# Reshaping a nanobody against a bacterial ABM domain

The surface this nanobody covers is made of β-strands, the loops beside them and a short stretch of helix. It belongs to a bacterial ABM domain-containing protein and offers a mix of hydrophobic side chains, charged groups and exposed backbone.

Target sequence: MIARIWRASATPEGADGYERHFTGAVLPSLRGVAGHRGAYLLRRDADGRVEIEVMTLWDSMDAIRRFAGDDPATAVVEPAARAVLLGYDTTVTHHTVSVSHGDLQ

Starting nanobody: QVQLQESGGGLVQAGGSLRLSCAASRSLDENYLINWYRQPPGMQRELVATINYNGLIAYADSVKGRFTISRDRARNTVYLQMNSLKPEDTGVYYCNAEEFSGSGGPWKDYWGQGTQVTVSS

A model of the two together, with the target as the first chain:
Amino acid sequence: MIARIWRASATPEGADGYERHFTGAVLPSLRGVAGHRGAYLLRRDADGRVEIEVMTLWDSMDAIRRFAGDDPATAVVEPAARAVLLGYDTTVTHHTVSVSHGDLQ
Amino acid sequence: QVQLQESGGGLVQAGGSLRLSCAASRSLDENYLINWYRQPPGMQRELVATINYNGLIAYADSVKGRFTISRDRARNTVYLQMNSLKPEDTGVYYCNAEEFSGSGGPWKDYWGQGTQVTVSS
């Protein structure tokens, strides 16, 4: 299993806007993608900024390439996300999940 | 590589105003955030304000309504207008450029040398 990690920074209002974009557009685009296993949107408040981390879980790099294209390290950042974020990763990192534990949703 | 130079610090009475400037060595594009940080005496460095390429702005709660960050792209300069200064605003103010990397690694930080702001009661 592969974790794909992307990071961004926002105002508090921008983070709320990104969360709406994530639930309204990003998650629907991931439904039915073969090899997609899950997603987490993480937020951390840092006094006037909100730091965002998105982790998506995948069966393989081939599954990620079906989503992200031939250069899977390139971040997929839609215009609606760019409009509400202070800054964001233009590339992502991929991690082998070496240990997992728990029954997380 | 980015070099940053702050100016405009000094001694001011409580209730006064100062304008800090941060000159960048080159044009900074949409891949950068420009930040002001401050380090109060004996404390850790703290974020004060952020501006991105498109003009989105964030402020620390402690400075909202009193400080204004702005940008002059033609001069490669970012400003911090500080009004209604309080003794607790005393510290070294740092300009910082945050580059969100295209290599998937940590975002890179470029720091200026800092400028002292002292607010007397």

All structures and binding effects here are computed, not measured. Numbering runs sequentially along each chain, without an antibody scheme. Every change is in the binder, and each variant is compared with its parent, the best design so far.

## N52Q+A58T

How would you characterise the impact of N52Q+A58T on the bound state?

Prediction: It is strongly destabilised, so the starting design remains the parent.

In CDR2, Asn52 hydrogen-bonds to the backbone of target Leu85 and Leu86 and rests against Leu86, while Ala58 only grazes the target. The variant has no reliable docked model. Glutamine's extra carbon may push the amide out of register, though Thr58 could contribute.

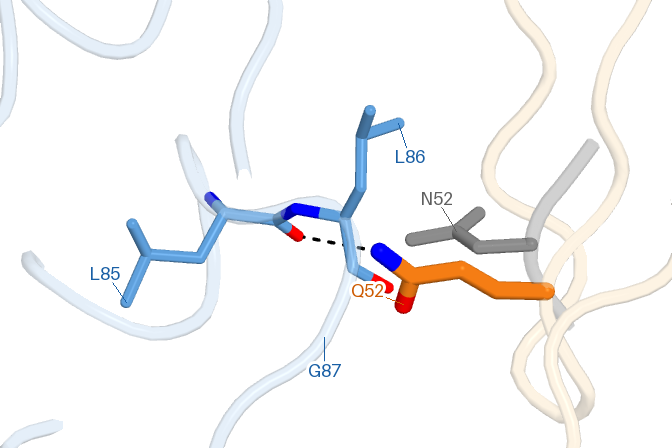
N52Q beside target Leu85, Leu86 and Gly87, with the old side chain gray, the new one orange and target residues blue. The close-ups each come from a single predicted structure, whose polar contacts are dashed; the text follows the consensus of the predictions, so the two can differ.

## L33T+T50E+I57V+S101T

Does L33T+T50E+I57V+S101T leave the binder's affinity intact?

Prediction: No, affinity drops sharply.

The parent's Leu33 (CDR1) and Thr50 (CDR2) both lie against target Leu86, and Thr50 hydrogen-bonds to target Arg49. Binder positions 57 and 101 are marginal contacts. No convincing complex emerges, perhaps because Leu86 loses hydrophobic cover and gains a charged neighbour.

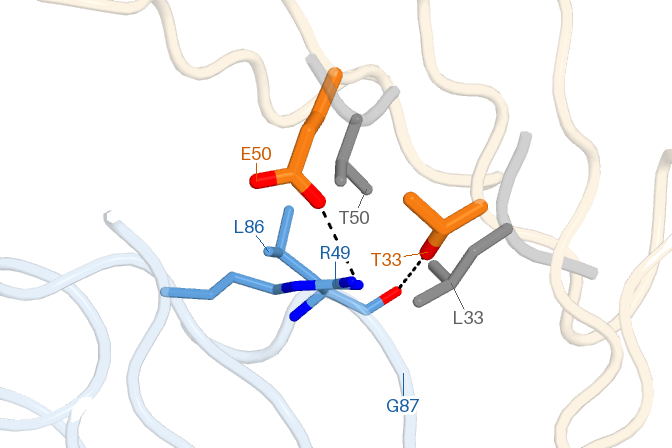
T50E and L33T near target Arg49, Leu86 and Gly87.

## Y59F+G102D

What happens to binding when the binder carries Y59F+G102D?

Prediction: Binding probably stays level, and the parent is retained.

Either ring at binder position 59 merely brushes target Gly48. In CDR3, Asp102 keeps glycine's hydrogen bond to target Thr91, which uses the binder's backbone and so needs no particular side chain.

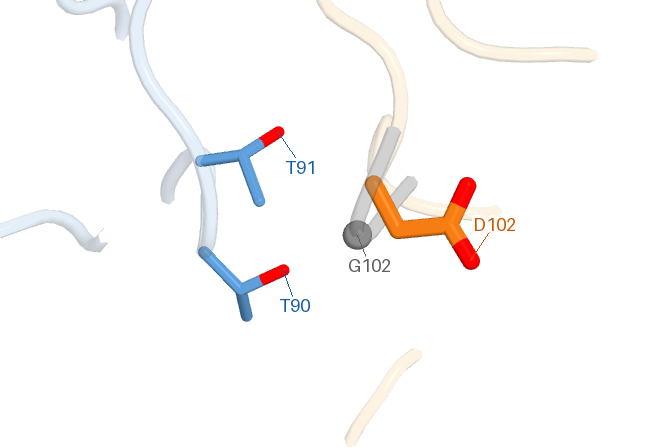
G102D beside target Thr90 and Thr91.

## Y32I+S103G

Is the Y32I+S103G variant worse at binding than the parent?

Prediction: No, it's better, and it becomes the parent.

Binder position 32, in CDR1, makes no lasting contact before or after. In CDR3, Ser103 only skims target Thr91, whereas Gly103 bonds with it backbone to backbone, and the binder's Gly102 gives up its own bond. Glycine's flexibility may let the loop settle closer, although an indirect effect of Ile32 is possible.

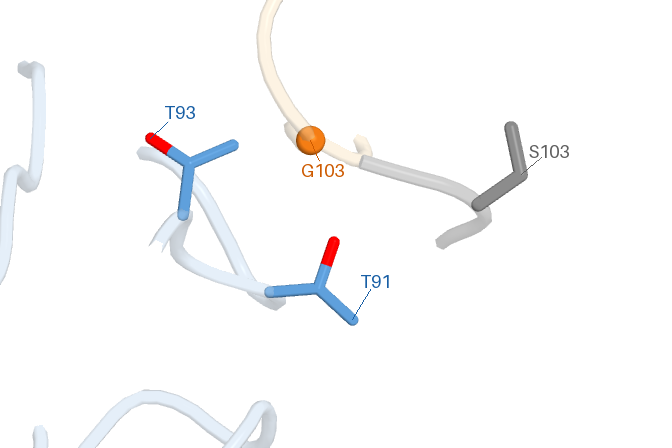
S103G near target Thr91 and Thr93, with the old binder laid onto the new pose.

## Y59F+F100Y+S101A+G103A

How does Y59F+F100Y+S101A+G103A affect the bound state?

Prediction: It is greatly destabilised.

In the parent's CDR3, Phe100 lies on target Gly87 and Tyr88, the backbone of Ser101 bonds to Thr90 and Thr91, and Gly103 holds Thr91. The variant's placement is uncertain. Y59F appeared earlier in a neutral pair, so suspicion falls on CDR3, where an added hydroxyl or methyl could crowd a close fit.

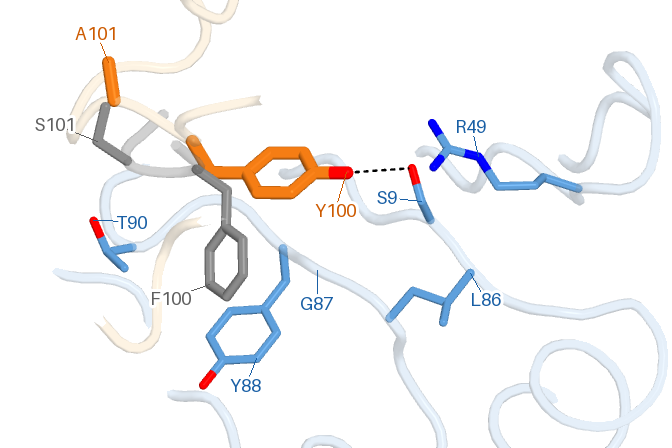
F100Y and S101A among target Ser9, Arg49, Leu86, Gly87, Tyr88 and Thr90.

## L33Y+N52S

Does affinity survive L33Y+N52S?

Prediction: No, it falls steeply.

Both original binder residues touch target Leu86, and the variant cannot be docked with confidence. Tyrosine may be too bulky at 33, or serine too short to reach the target backbone that Asn52 bonds to.

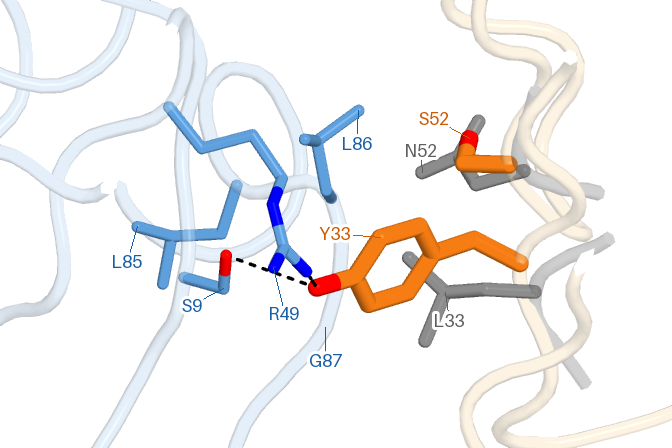
L33Y and N52S near target Ser9, Arg49, Leu85, Leu86 and Gly87.

## T50Y+L56I

What becomes of binding with T50Y+L56I?

Prediction: Binding probably improves, and both changes are carried forward.

In this parent, Thr50 contacts only target Leu86, but Tyr50 spans Leu86 and Arg49. Also in CDR2, Ile56 keeps leucine's contact with target Val84 and adds Leu86. Broader cover of this hydrophobic patch plausibly explains the gain.

The neighbours adjust too. Binder Asn31 now rests on target Tyr88 and bonds to its backbone, and binder Tyr53 bonds to the backbone of Arg82. Binder Leu33, Leu47 and Trp107 let go of target Leu86, Arg49 and Gly87, respectively.

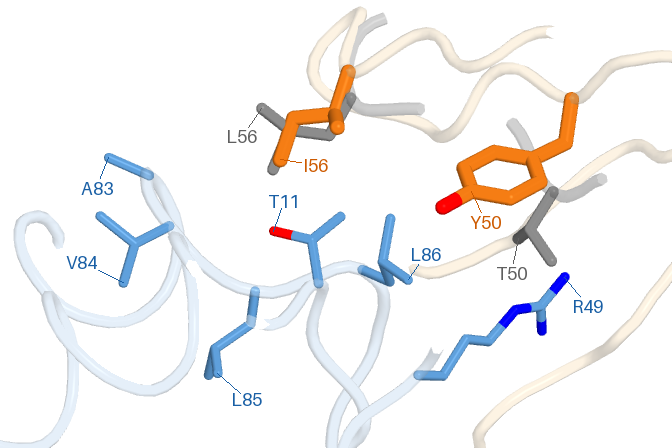
L56I and T50Y with target Thr11, Arg49, Ala83, Val84, Leu85 and Leu86.

## N52I+G105Q+P106W+W107F

Does N52I+G105Q+P106W+W107F bind less well than the parent?

Prediction: Yes, far less well.

The parent's Trp107, in CDR3, covers target Arg7, Ala8 and Ser9 and hydrogen-bonds to Asp89. Gly105 bonds to Arg7 through its backbone, while Pro106 has no persistent contact. No dependable pose is found. Phe107 and Ile52 both lack the hydrogen-bonding groups they replace, but four changes obscure the cause.

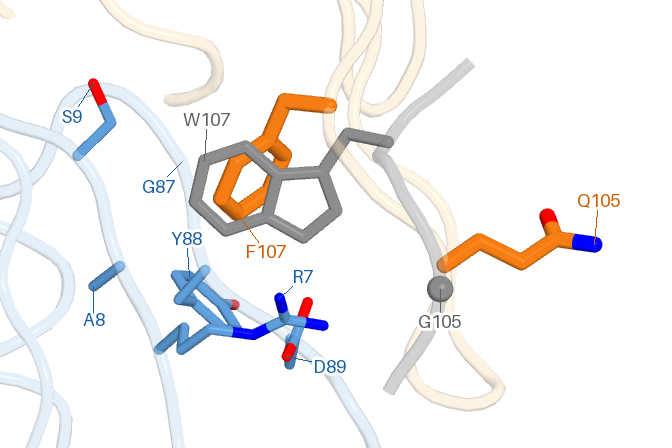
W107F and G105Q beside target Arg7, Ala8, Ser9, Gly87, Tyr88 and Asp89.

## N54H+F100L

What is the impact of N54H+F100L on the bound state?

Prediction: It is severely destabilised.

The parent's Asn54, in CDR2, bonds to the backbone of target Ala83, and Phe100 now spreads across Ser9, Leu86, Gly87 and Tyr88. The variant finds no clear docking position. Leucine lacks the ring's flat face, and histidine may not reproduce asparagine's bond.

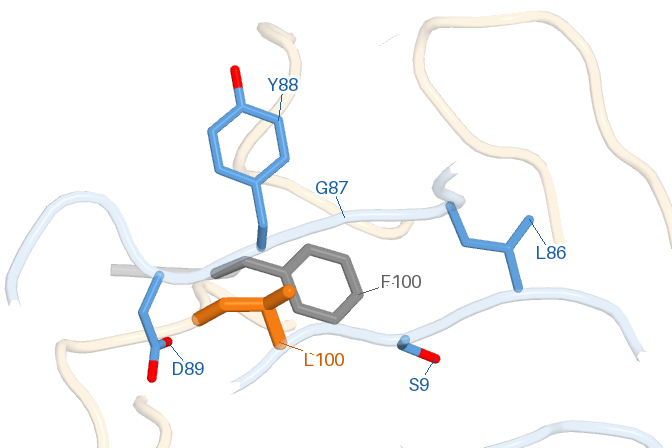
F100L against target Ser9, Leu86, Gly87, Tyr88 and Asp89.

## Y50F+W107Y

Is affinity preserved with Y50F+W107Y?

Prediction: No, it drops substantially.

Phe50 keeps target Leu86 but trades Arg49 for Thr11. Tyr107 retains only Arg7, losing Ala8, Ser9 and the bond to Asp89. Binder Phe100 also leaves Tyr88, and Ser101 loses a bond to Thr90. The smaller ring at 107 may loosen CDR3, though the missing hydroxyl at 50 could matter too.

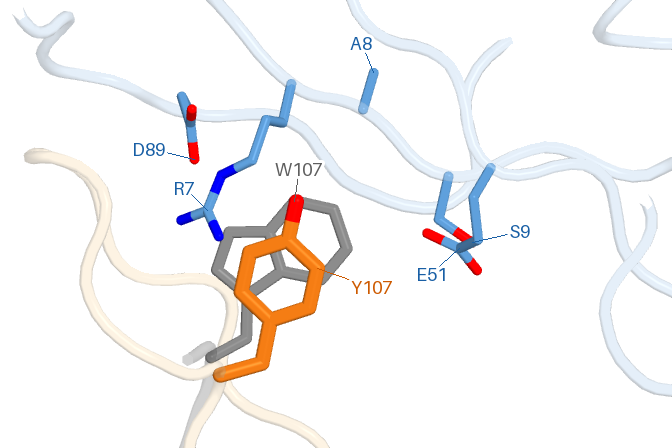
W107Y near target Arg7, Ala8, Ser9, Glu51 and Asp89.

## N52I+F100Y+G103H+G104D

How does binding respond to N52I+F100Y+G103H+G104D?

Prediction: It probably deteriorates a great deal.

Binder Gly104 is peripheral, near target Arg7 and Thr93, but the other changes disturb Asn52's bonds, Phe100's packing and Gly103's approach to Thr91 all at once. With no trustworthy model of the complex, the cause stays open.

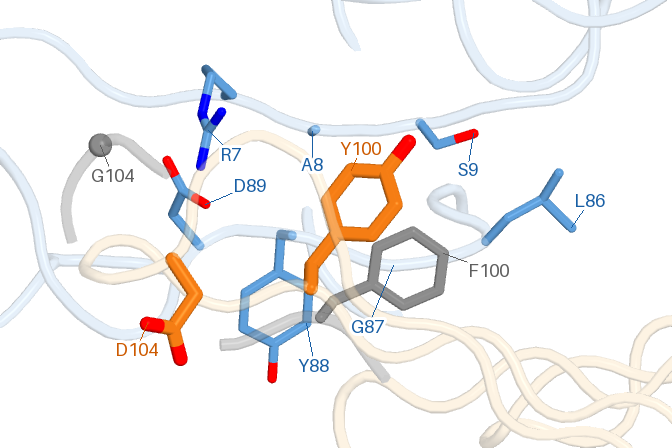
F100Y and G104D near target Arg7, Ser9, Leu86, Tyr88 and Asp89, with the variant laid onto the earlier design's pose.

## Y53F+G55D+S101T+D109H

Is Y53F+G55D+S101T+D109H a weaker binder than the parent?

Prediction: No, it's stronger, and all four changes pass to the new parent.

Tyr53 bonds to the backbone of target Arg82 and Leu85 and leans on Tyr88, whereas Phe53 touches that region only lightly. Binder Asn54 switches from the backbone of Ala83 to that of Arg82, and Leu33 regains Leu86. Thr101 still bonds through its backbone to Thr90 and Thr91, though the backbone-to-backbone pairing with Thr90 goes. Binder positions 55 and 109 have no stable contact either way. These exchanges do not clearly explain the gain.

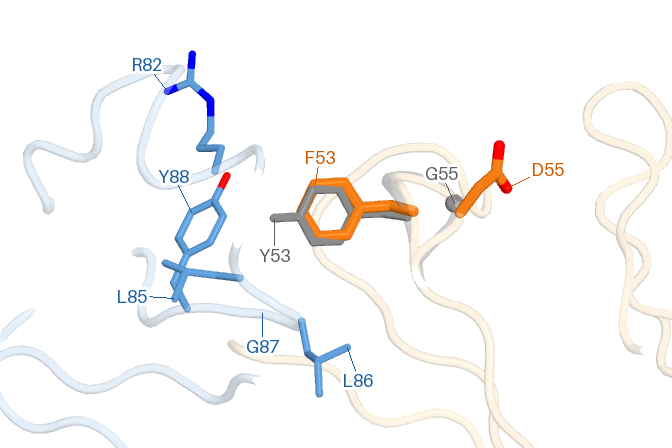
Y53F and G55D near target Arg82, Leu85, Leu86, Gly87 and Tyr88.

## I32T+F100L

How would you describe the effect of I32T+F100L on the bound state?

Prediction: It is heavily destabilised.

Binder position 32 loses only a faint touch on target Leu86. Leu100, however, keeps just Gly87 from phenylalanine's broad footprint. Binder Asn31 stops packing on Tyr88, Trp107 loses its bond to Asp89, and Thr101 swaps Thr90 for Arg7. This suggests that the ring at 100 also steadies its neighbours.

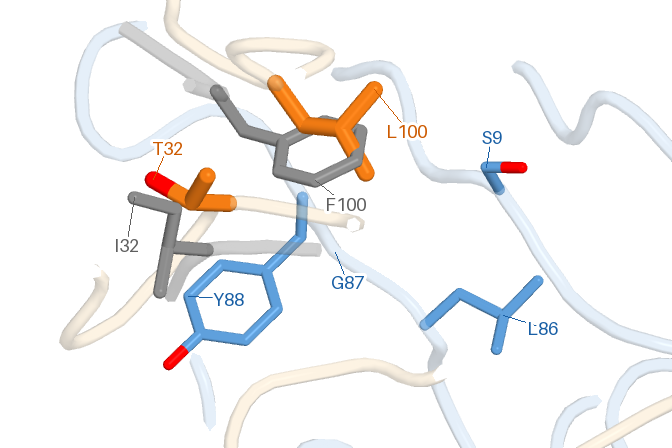
F100L and I32T with target Ser9, Leu86, Gly87 and Tyr88.

## Y50T+F53Y+I56R+G103S

Does Y50T+F53Y+I56R+G103S leave affinity intact?

Prediction: No, it declines sharply.

Thr50 keeps target Leu86 but exchanges packing on Arg49 for a hydrogen bond. Arg56 keeps Val84 and bonds to the backbone of Ala83, yet leaves Leu86. Tyr53 drifts clear, and Ser103 loses its bonding to Thr91, which binder Gly102 resumes. Binder Leu47 returns to Arg49, while Asn31 stops packing on Tyr88 and Asn54 releases Arg82. The new polar contacts apparently cannot repay these losses.

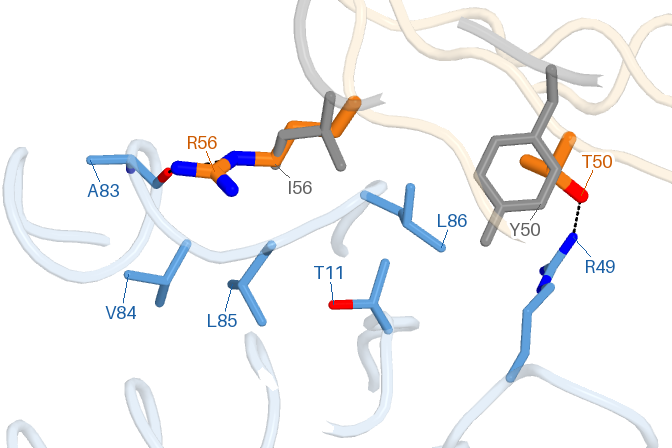
I56R and Y50T with target Thr11, Arg49, Ala83, Val84, Leu85 and Leu86.

## F53W+I56F+F100I+G104F

What happens to binding with F53W+I56F+F100I+G104F?

Prediction: It probably worsens considerably.

No credible pose results. Large rings at binder positions 53, 56 and 104 may crowd the interface, including Ile56's seat on target Val84 and Leu86, while branched Ile100 is a poor mimic of a flat ring.

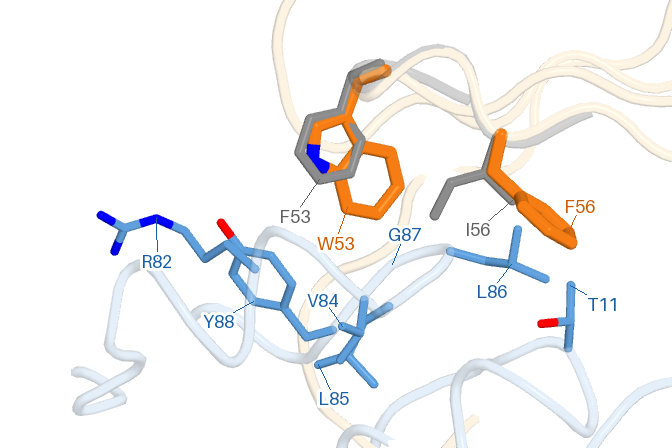
I56F and F53W near target Arg82, Val84, Leu86 and Tyr88, with the variant laid onto the earlier design's pose.

## E98A+F100I

Is the E98A+F100I variant worse at binding than the parent?

Prediction: Yes, much worse.

Glu98, in CDR3, forms a salt bridge with target Arg49 that alanine cannot make, and Phe100's ring is removed alongside it. The complex is too uncertain to show which loss matters more.

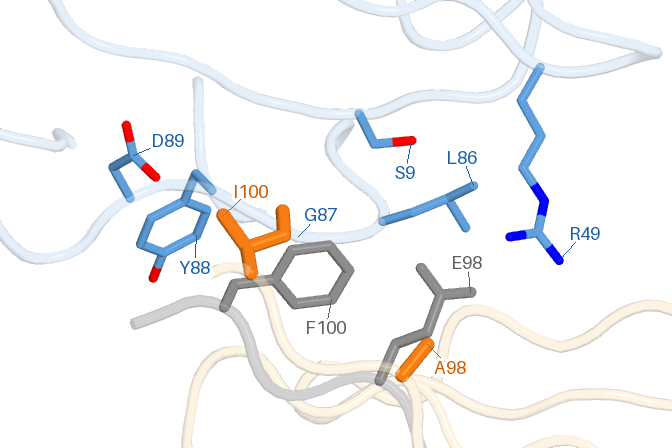
F100I and E98A near target Ser9, Arg49, Leu86, Gly87, Tyr88 and Asp89.

## What this target wants

The best design carries Y32I+T50Y+Y53F+G55D+L56I+S101T+G103G's glycine at 103 (S103G) together with D109H, and is predicted to bind far better than the start.

Final nanobody: QVQLQESGGGLVQAGGSLRLSCAASRSLDENILINWYRQPPGMQRELVAYINFNDIIAYADSVKGRFTISRDRARNTVYLQMNSLKPEDTGVYYCNAEEFTGGGGPWKHYWGQGTQVTVSS

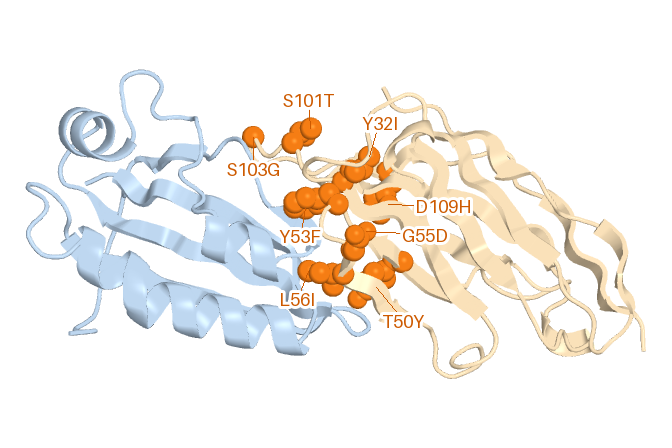
The final complex, with the target pale blue, the binder pale orange and side chains that differ from the start as orange spheres.

The predictions favor hydrophobic cover for target Leu86 and Val84, supplied by binder Leu33, Tyr50 and Ile56. Target Arg49 is met by Tyr50's ring, Glu98's negative charge and a hydrogen bond from Asn35. In CDR3, they favor phenylalanine at 100, over target Ser9 and Leu86 to Tyr88, and tryptophan at 107, covering Arg7 to Ser9 and bonding to Asp89.

Exposed target backbone suits the short amides of binder Asn31, Asn52 and Asn54. The CDR3 backbone at Thr101, Gly103 and Gly105 engages target Thr90, Thr91 and Arg7, with glycine preferred at 103.

The models argue against replacing Asn52 or Phe100, shrinking Trp107, or putting charge beside Leu86. Because every variant combines changes, these preferences are inferences from recurring patterns, and none is established for a single residue.